# A helical minibinder against the pEK499-p136 HEPN domain-containing protein

The starting design is a 66-residue minibinder that lays two helices against its target, the bacterial pEK499-p136 HEPN domain-containing protein. All structures and outcomes here are computed predictions, untested by experiment.

Target sequence: MSAYLKQEFDFIERTKTIIEQYDAIKDSKKYEVTLFMNCFIGLLILPQQHWYDKLPDIGISEKEWGISPDDISFIKKCEKKDINNISRHLRNSISHYRFTAFKDDSNNISKISFHDNNKHDVKTFEATLSVSSLKKFVFRFSELLCDIMKKEKIEL

Starting design: SMEDDLADYNAEVLSGVANLVRRYEREGKPEQARDKLRLAEQMAESILRGFPDNPEIARRVAEIMS

The predicted pose of the binder on its target:
């Protein structure tokens, strides 16, 4: 495995490990939004496009991904609500800083809304995720990336 | 500590995004660099809010963003 490939794998594996250990930390709720938003950003922005090209067409409802199909809207073009399409739009949303955090009545961030636009700046995707949904998705997505990278590591 | 591991992890992600800014600048892609810089700035602010009693993370964030 090349040194660059190992660095990406180590980062994704560390992300998964941090998430798995999160609940063991006393007062972990105070770190929750910061941690999971940064996990989300890291998983969707830092890996090479090569890994996203290997994402399967698993429907969002086929596992406990945390995201409900009702939280997602494709606009202008009807796309399948699968991991490949949803992650691509979420990655584009983050890459162009097209997301907004919303606070609940207790002034705690409880939801994050994402959107993606086409090259003409017309909206093509919307998603609104609770912090709970975000946490589940981030964990499952880290597992998926680790599995994909492990398979390629074995073949190298 | 696990809390130190969390802070370190968040700083590592921020550093990765800051490196993307530098890469896009070198590649002559100023709009993409600006988008990633805005993202890095928001991440830095979030980290400082999330770990307010950690002076080492504040120093690391300042170094990364410099």
């Amino acid at each position: 495995m090349s040194a660059y490939l190992k660095q990406e794998f180590d980062f994704i594996e560390r992300t998964k490990t941090i998430i798995e250990q999160y609940d063991a930390i006393k007062d972990s709720k105070k770190y929750e939004v910061t941690l999971f938003m940064n996990c989300f950003i890291g998983l969707l922005i830092l890996p090479q496009q090569h890994w996203y090209d290997k994402l399967p067409d698993i429907g969002i409802s086929e596992k406990e991904w945390g995201i409900s199909p009702d939280d997602i809207s494709f606009i202008k073009k009807c796309e399948k609500k699968d991991i490949n399409n949803i992650s691509r739009h979420l990655r584009n949303s983050i890459s162009h800083y097209r997301f907004t955090a919303f606070k609940d009545d207790s002034n705690n961030i409880s939801k994050i809304s994402f959107h993606d636009n086409n090259k003409h700046d017309v909206k093509t995707f919307e998603a609104t995720l609770s912090v709970s949904s975000l946490k589940k998705f981030v964990f499952r997505f880290s597992e998926l990336l680790c599995d994909i990278m492990k398979k390629e590591k074995i073949e190298l | 500590s696990m809390e130190d591991d969390l802070a370190d992890y968040n700083a590592e992600v921020l550093s990765g995004v800051a490196n993307l800014v530098r890469r896009y600048e070198r590649e002559g892609k100023p709009e993409q660099a600006r988008d990633k810089l805005r993202l890095a700035e928001q991440m830095a602010e979030s980290i400082l809010r999330g770990f307010p009693d950690n002076p080492e993370i504040a120093r690391r964030v300042a170094e990364i963003m410099s």

On the binder's first helix, L6, Y9 and V13 cover a helical surface that includes target F11, I18 and L35. On the second, binder L39 sits among target I41, I94 and F99, while binder Q42 and S46 form hydrogen bonds with target Y97 and T34, respectively. Each new design is made from the running best, initially this one, and compared with it.

## The patch around target I41 and S95

The first design combines L20F and L39K, replacing one leucine that touches target L46 and another that meets target I41, I94 and F99. Predicted binding is greatly diminished. The binder cannot be placed reliably on the target. A charge in a hydrophobic patch is a plausible cause, but the effects of the two substitutions cannot be separated.

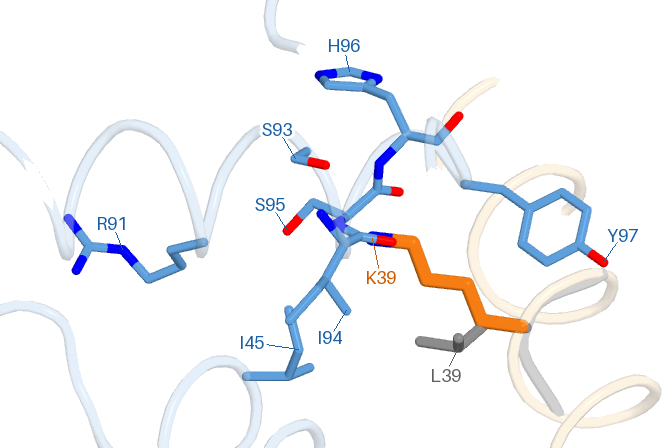
L39K, overlaid on the earlier design's pose near target I45, I94 and Y97, with the old side chain gray, the new one orange and target residues blue. Dashes in these pictures mark polar contacts in a single prediction; the text goes by what most predictions agree on, which may be fewer bonds.

L39T alone changes the leucine lying among target I41, I94 and F99. After this substitution, the computed affinity is much lower. Threonine reaches only target I41, and binder S46 loses its hydrogen bonds to target T34. The side chain is probably too short and polar to fill the site.

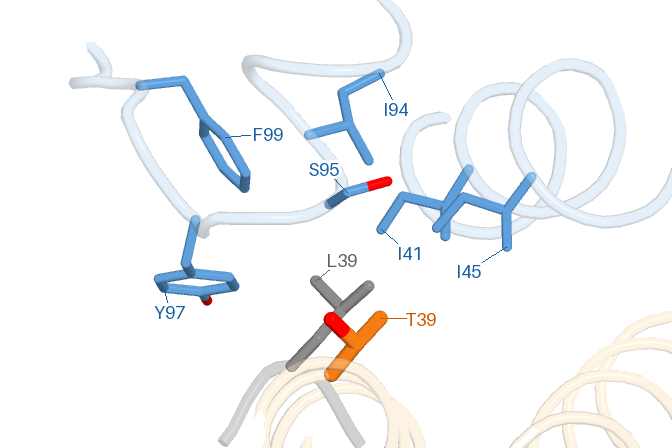
L39T among target I41, I94 and F99.

K36Q replaces a lysine resting against target S95. Carrying it, the binder is predicted to bind about as well as the running best, which remains the starting design. The glutamine makes a hydrogen bond to the backbone of target S95, perhaps merely replacing one to water.

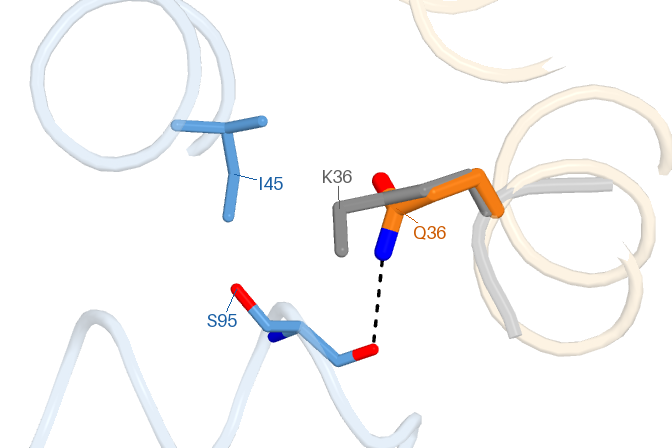
K36Q beside target I45 and S95.

## Polar and aromatic contacts on both helices

N10L removes an asparagine that hydrogen-bonds to target N38. Modelled binding is essentially preserved, and the substitution is not kept. Leucine lies against target L35 and N38, while binder S46 trades a hydrogen bond to target T34 for one to N38, and binder D35 loses its bond to target H96. The gains and losses appear to cancel.

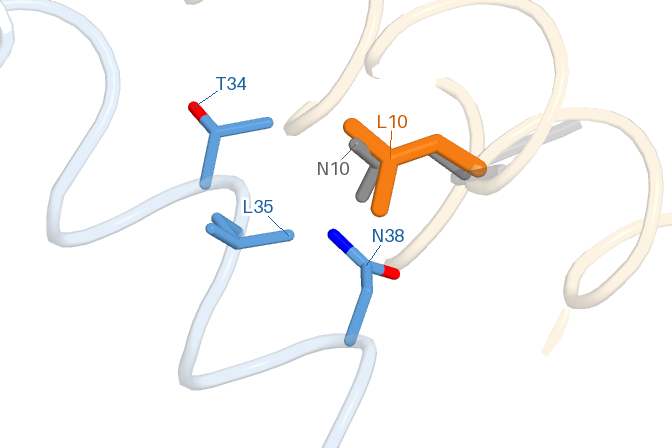
N10L near target T34, L35 and N38.

The next design pairs Y9F with Q42F. The tyrosine lies among target F11, R14, I18, L35 and C39 and hydrogen-bonds to T15; the glutamine bonds to target Y97. After both substitutions, the predicted affinity is higher, and this design becomes the running best. Binder F9 keeps most of its neighbours without the hydrogen bond, and binder F42 spreads across target M37, I41, Y97 and F99. Burying more nonpolar surface may explain the gain, though neither substitution can be credited alone.

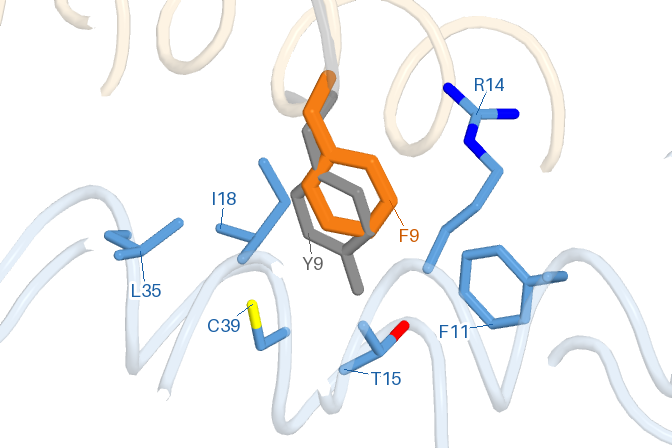
Y9F among target F11, R14, T15 and I18.

K36W replaces a lysine that now hydrogen-bonds to both the backbone and the side chain of target S95. With tryptophan, the binder is severely impaired in predicted binding. The ring touches target I45 and S95 without those bonds, and binder S46 loses a hydrogen bond to target T34. Its bulk may disturb the seating of the second helix.

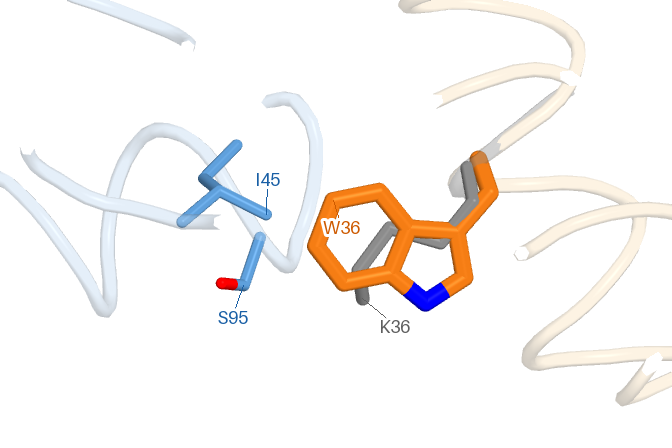
K36W beside target I45 and S95.

## The second helix, between target T34 and F99

F42G removes the ring that covers target M37, I41, Y97 and F99. In this mutant, computed binding is diminished. Glycine only grazes target Y97, and binder K36 loses its hydrogen bonds to target S95. The likely costs are an uncovered hydrophobic patch and a more flexible helix.

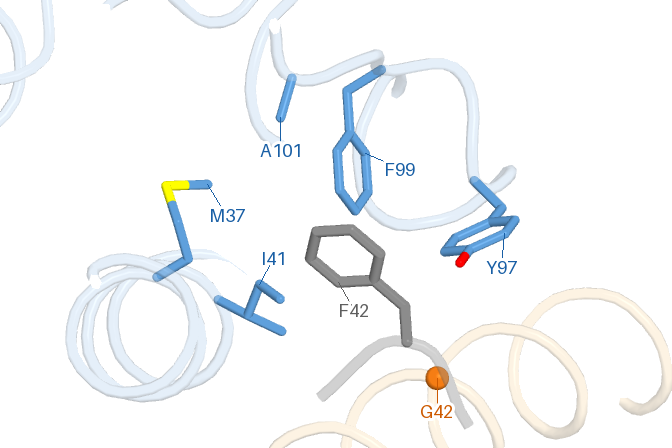
F42G opposite target M37, I41, Y97 and F99.

S46I changes a serine that bonds to target T34 through both side chain and backbone. The modelled affinity is higher, and S46I joins Y9F and Q42F in the running best. Isoleucine retains the backbone hydrogen bond and adds contact with target M37 and N38, while binder F9 now reaches target L35. Nonpolar packing seems to be worth more here than the hydroxyl's bond.

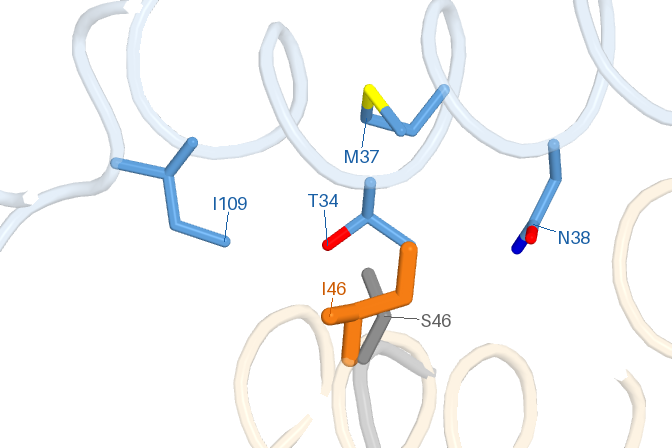
S46I near target T34, M37 and N38.

L39Y substitutes the leucine now surrounded by target I41, I94, Y97 and F99. Relative to the running best, the binder is expected to be greatly impaired in binding. No dependable bound arrangement emerges, so the new contacts are unknown. Taken with the threonine result, this suggests a site that is selective for leucine's size and nonpolar character.

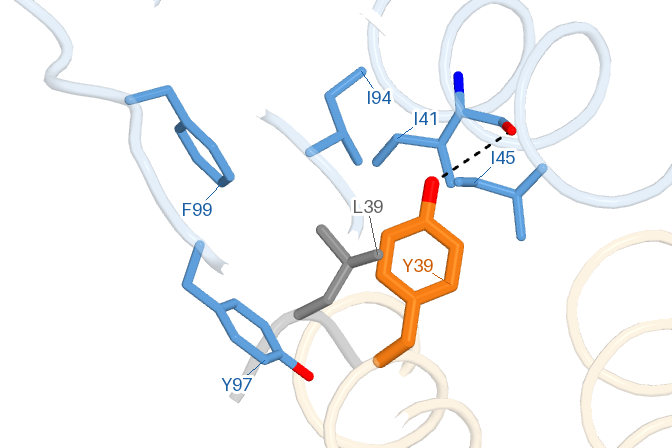
L39Y with target I41, I94, Y97 and F99.

I46A trims the side chain that contacts target M37 and N38. Predicted binding is diminished. Alanine touches only target T34, and the backbone hydrogen bond is gone. Since alanine suits helices well, the loss probably reflects missing interface packing.

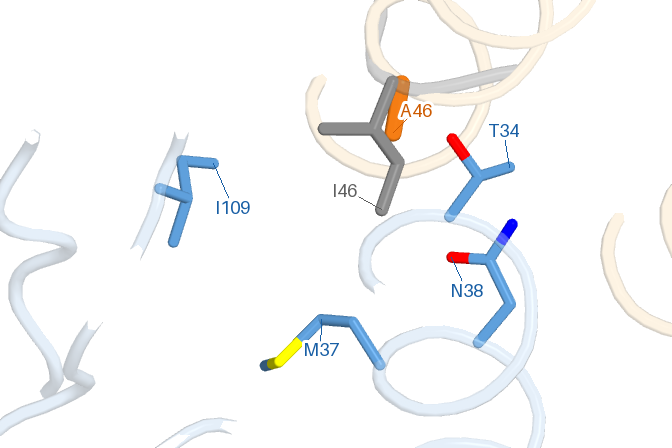
I46A near target T34, M37 and N38.

G50N adds a side chain at the end of the second helix, where glycine lightly brushes target K30, Y31 and T34. After G50N, the computed affinity is much lower. Asparagine makes the same faint contacts, which do not explain the drop. Nearby, binder F51 loses its contact with target T34, and binder I46 its backbone bond to that residue. Glycine may allow a backbone shape or close approach that positions these neighbours.

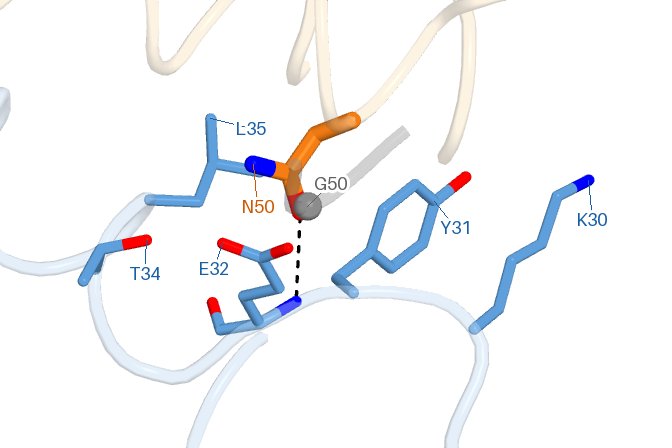
G50N facing target K30, Y31 and T34.

K36A removes the lysine side chain that hydrogen-bonds to target S95. The binder is about unchanged in predicted binding, and the running best keeps its lysine. Alanine makes no lasting contact with the target. The bonds therefore look dispensable, which points to bulk as the trouble with tryptophan.

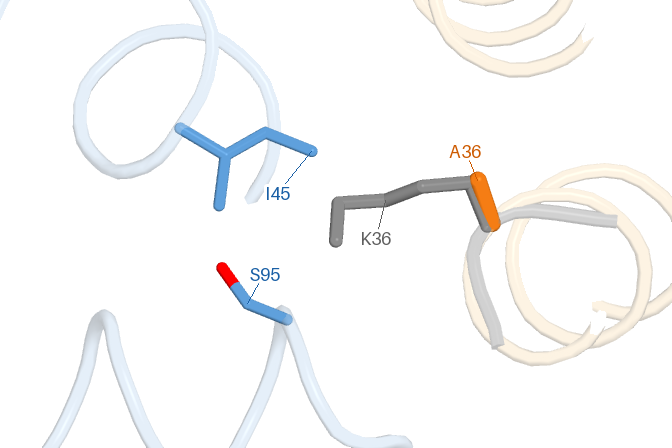
K36A beside target I45 and S95.

M43Y replaces a methionine lying against target N38 and I41. Modelled binding is sharply diminished. The binder's placement becomes uncertain. A rigid ring may not fit a space to which flexible methionine can adapt.

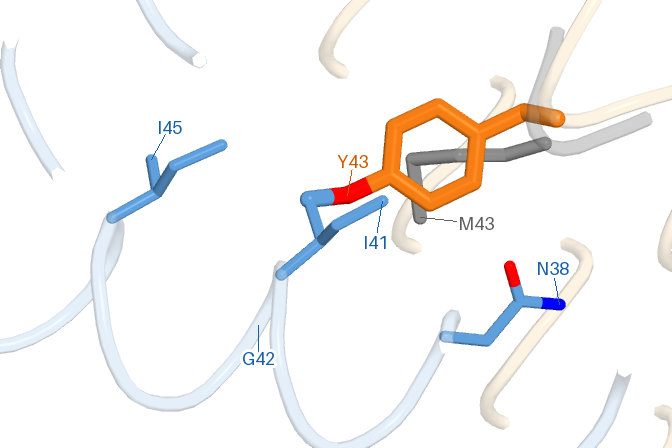
M43Y with target N38, I41, G42 and I45.

F42N puts a small amide in place of the ring spanning target M37, I41, Y97 and F99. The predicted affinity is far lower. Asparagine hydrogen-bonds to target Y97, as the original glutamine does, but leaves the rest of the patch untouched. That bond apparently cannot make up for the lost hydrophobic cover.

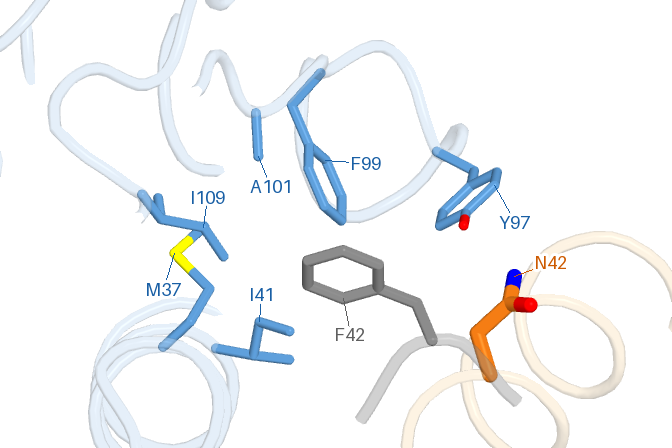
F42N opposite target M37, I41, Y97 and F99.

## Target N38 and the edges of the interface

M2N and M43Y together replace a methionine touching target I25 and the one against target N38 and I41. Carrying both, the binder is strongly impaired in computed binding. Binder N2 has no persistent partner. Binder Y43 meets target M37, N38 and I41 and hydrogen-bonds to N38, but binder F42 loses contact with target I41, suggesting crowding. M43Y is already damaging alone, so the effect of M2N remains unclear.

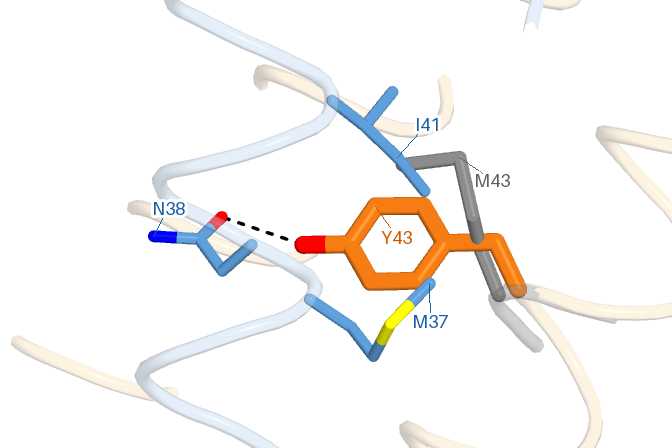
M43Y against target M37, N38 and I41.

V13L lengthens a first-helix side chain that touches only target F11. Predicted binding is enhanced, and the substitution enters the running best. Leucine keeps that contact and extends to target N38 and C39, although binder F9 no longer reaches target L35. The extra carbon probably fills space that valine leaves open.

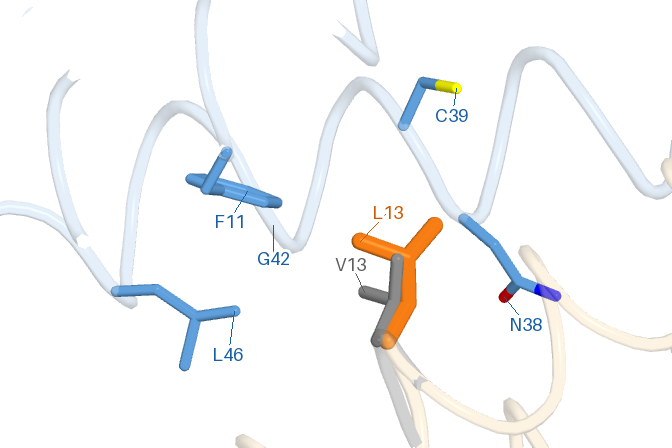
V13L near target F11, N38 and C39.

D35A removes the charge from a residue resting on target H96. After D35A, the expected affinity is about the same, and the aspartate stays. Alanine also rests on target H96, so the carboxylate seems to contribute little at this edge.

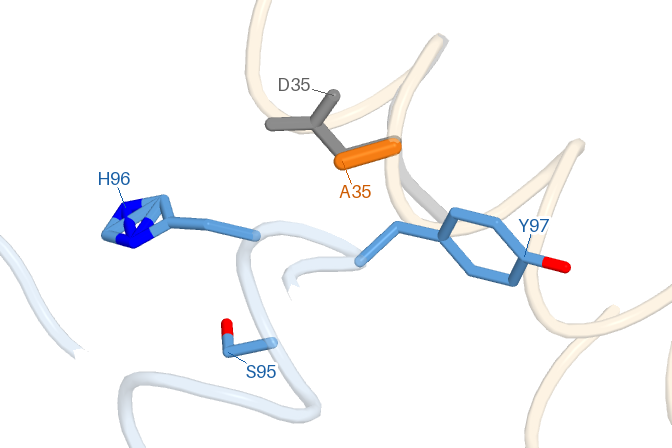
D35A beside target S95, H96 and Y97.

## The interface as a whole

The best design overall carries Y9F, V13L, Q42F and S46I. It is predicted to bind far better than the starting design, and its interface is modelled with confidence.

Final design: SMEDDLADFNAELLSGVANLVRRYEREGKPEQARDKLRLAEFMAEIILRGFPDNPEIARRVAEIMS

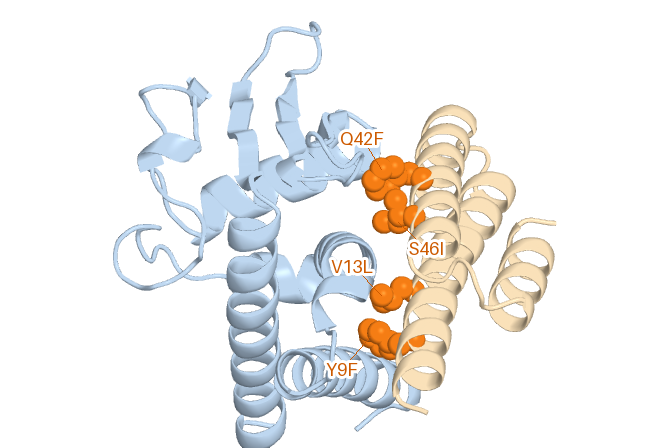
The final complex, with the target pale blue, the binder pale orange and the side chains that differ from the start as orange spheres.

The predictions favor closely fitted hydrophobic side chains along the binder's second helix: leucine at 39 for the site around target I41 and I94, phenylalanine at 42 across target M37, Y97 and F99, flexible methionine at 43, and isoleucine at 46 against target M37 and N38. On the first helix, they favor leucine at 13, reaching from target F11 to C39, and accommodate phenylalanine at 9. The polar side chains at binder positions 10, 35 and 36 appear less important, since each can be replaced with little predicted effect.

The predictions argue against small or polar residues at binder positions 39, 42 and 46, tyrosine at 39 or 43, tryptophan at 36, and asparagine in place of glycine at 50. On this surface, they favor covering nonpolar patches with side chains of matching size over adding hydrogen bonds.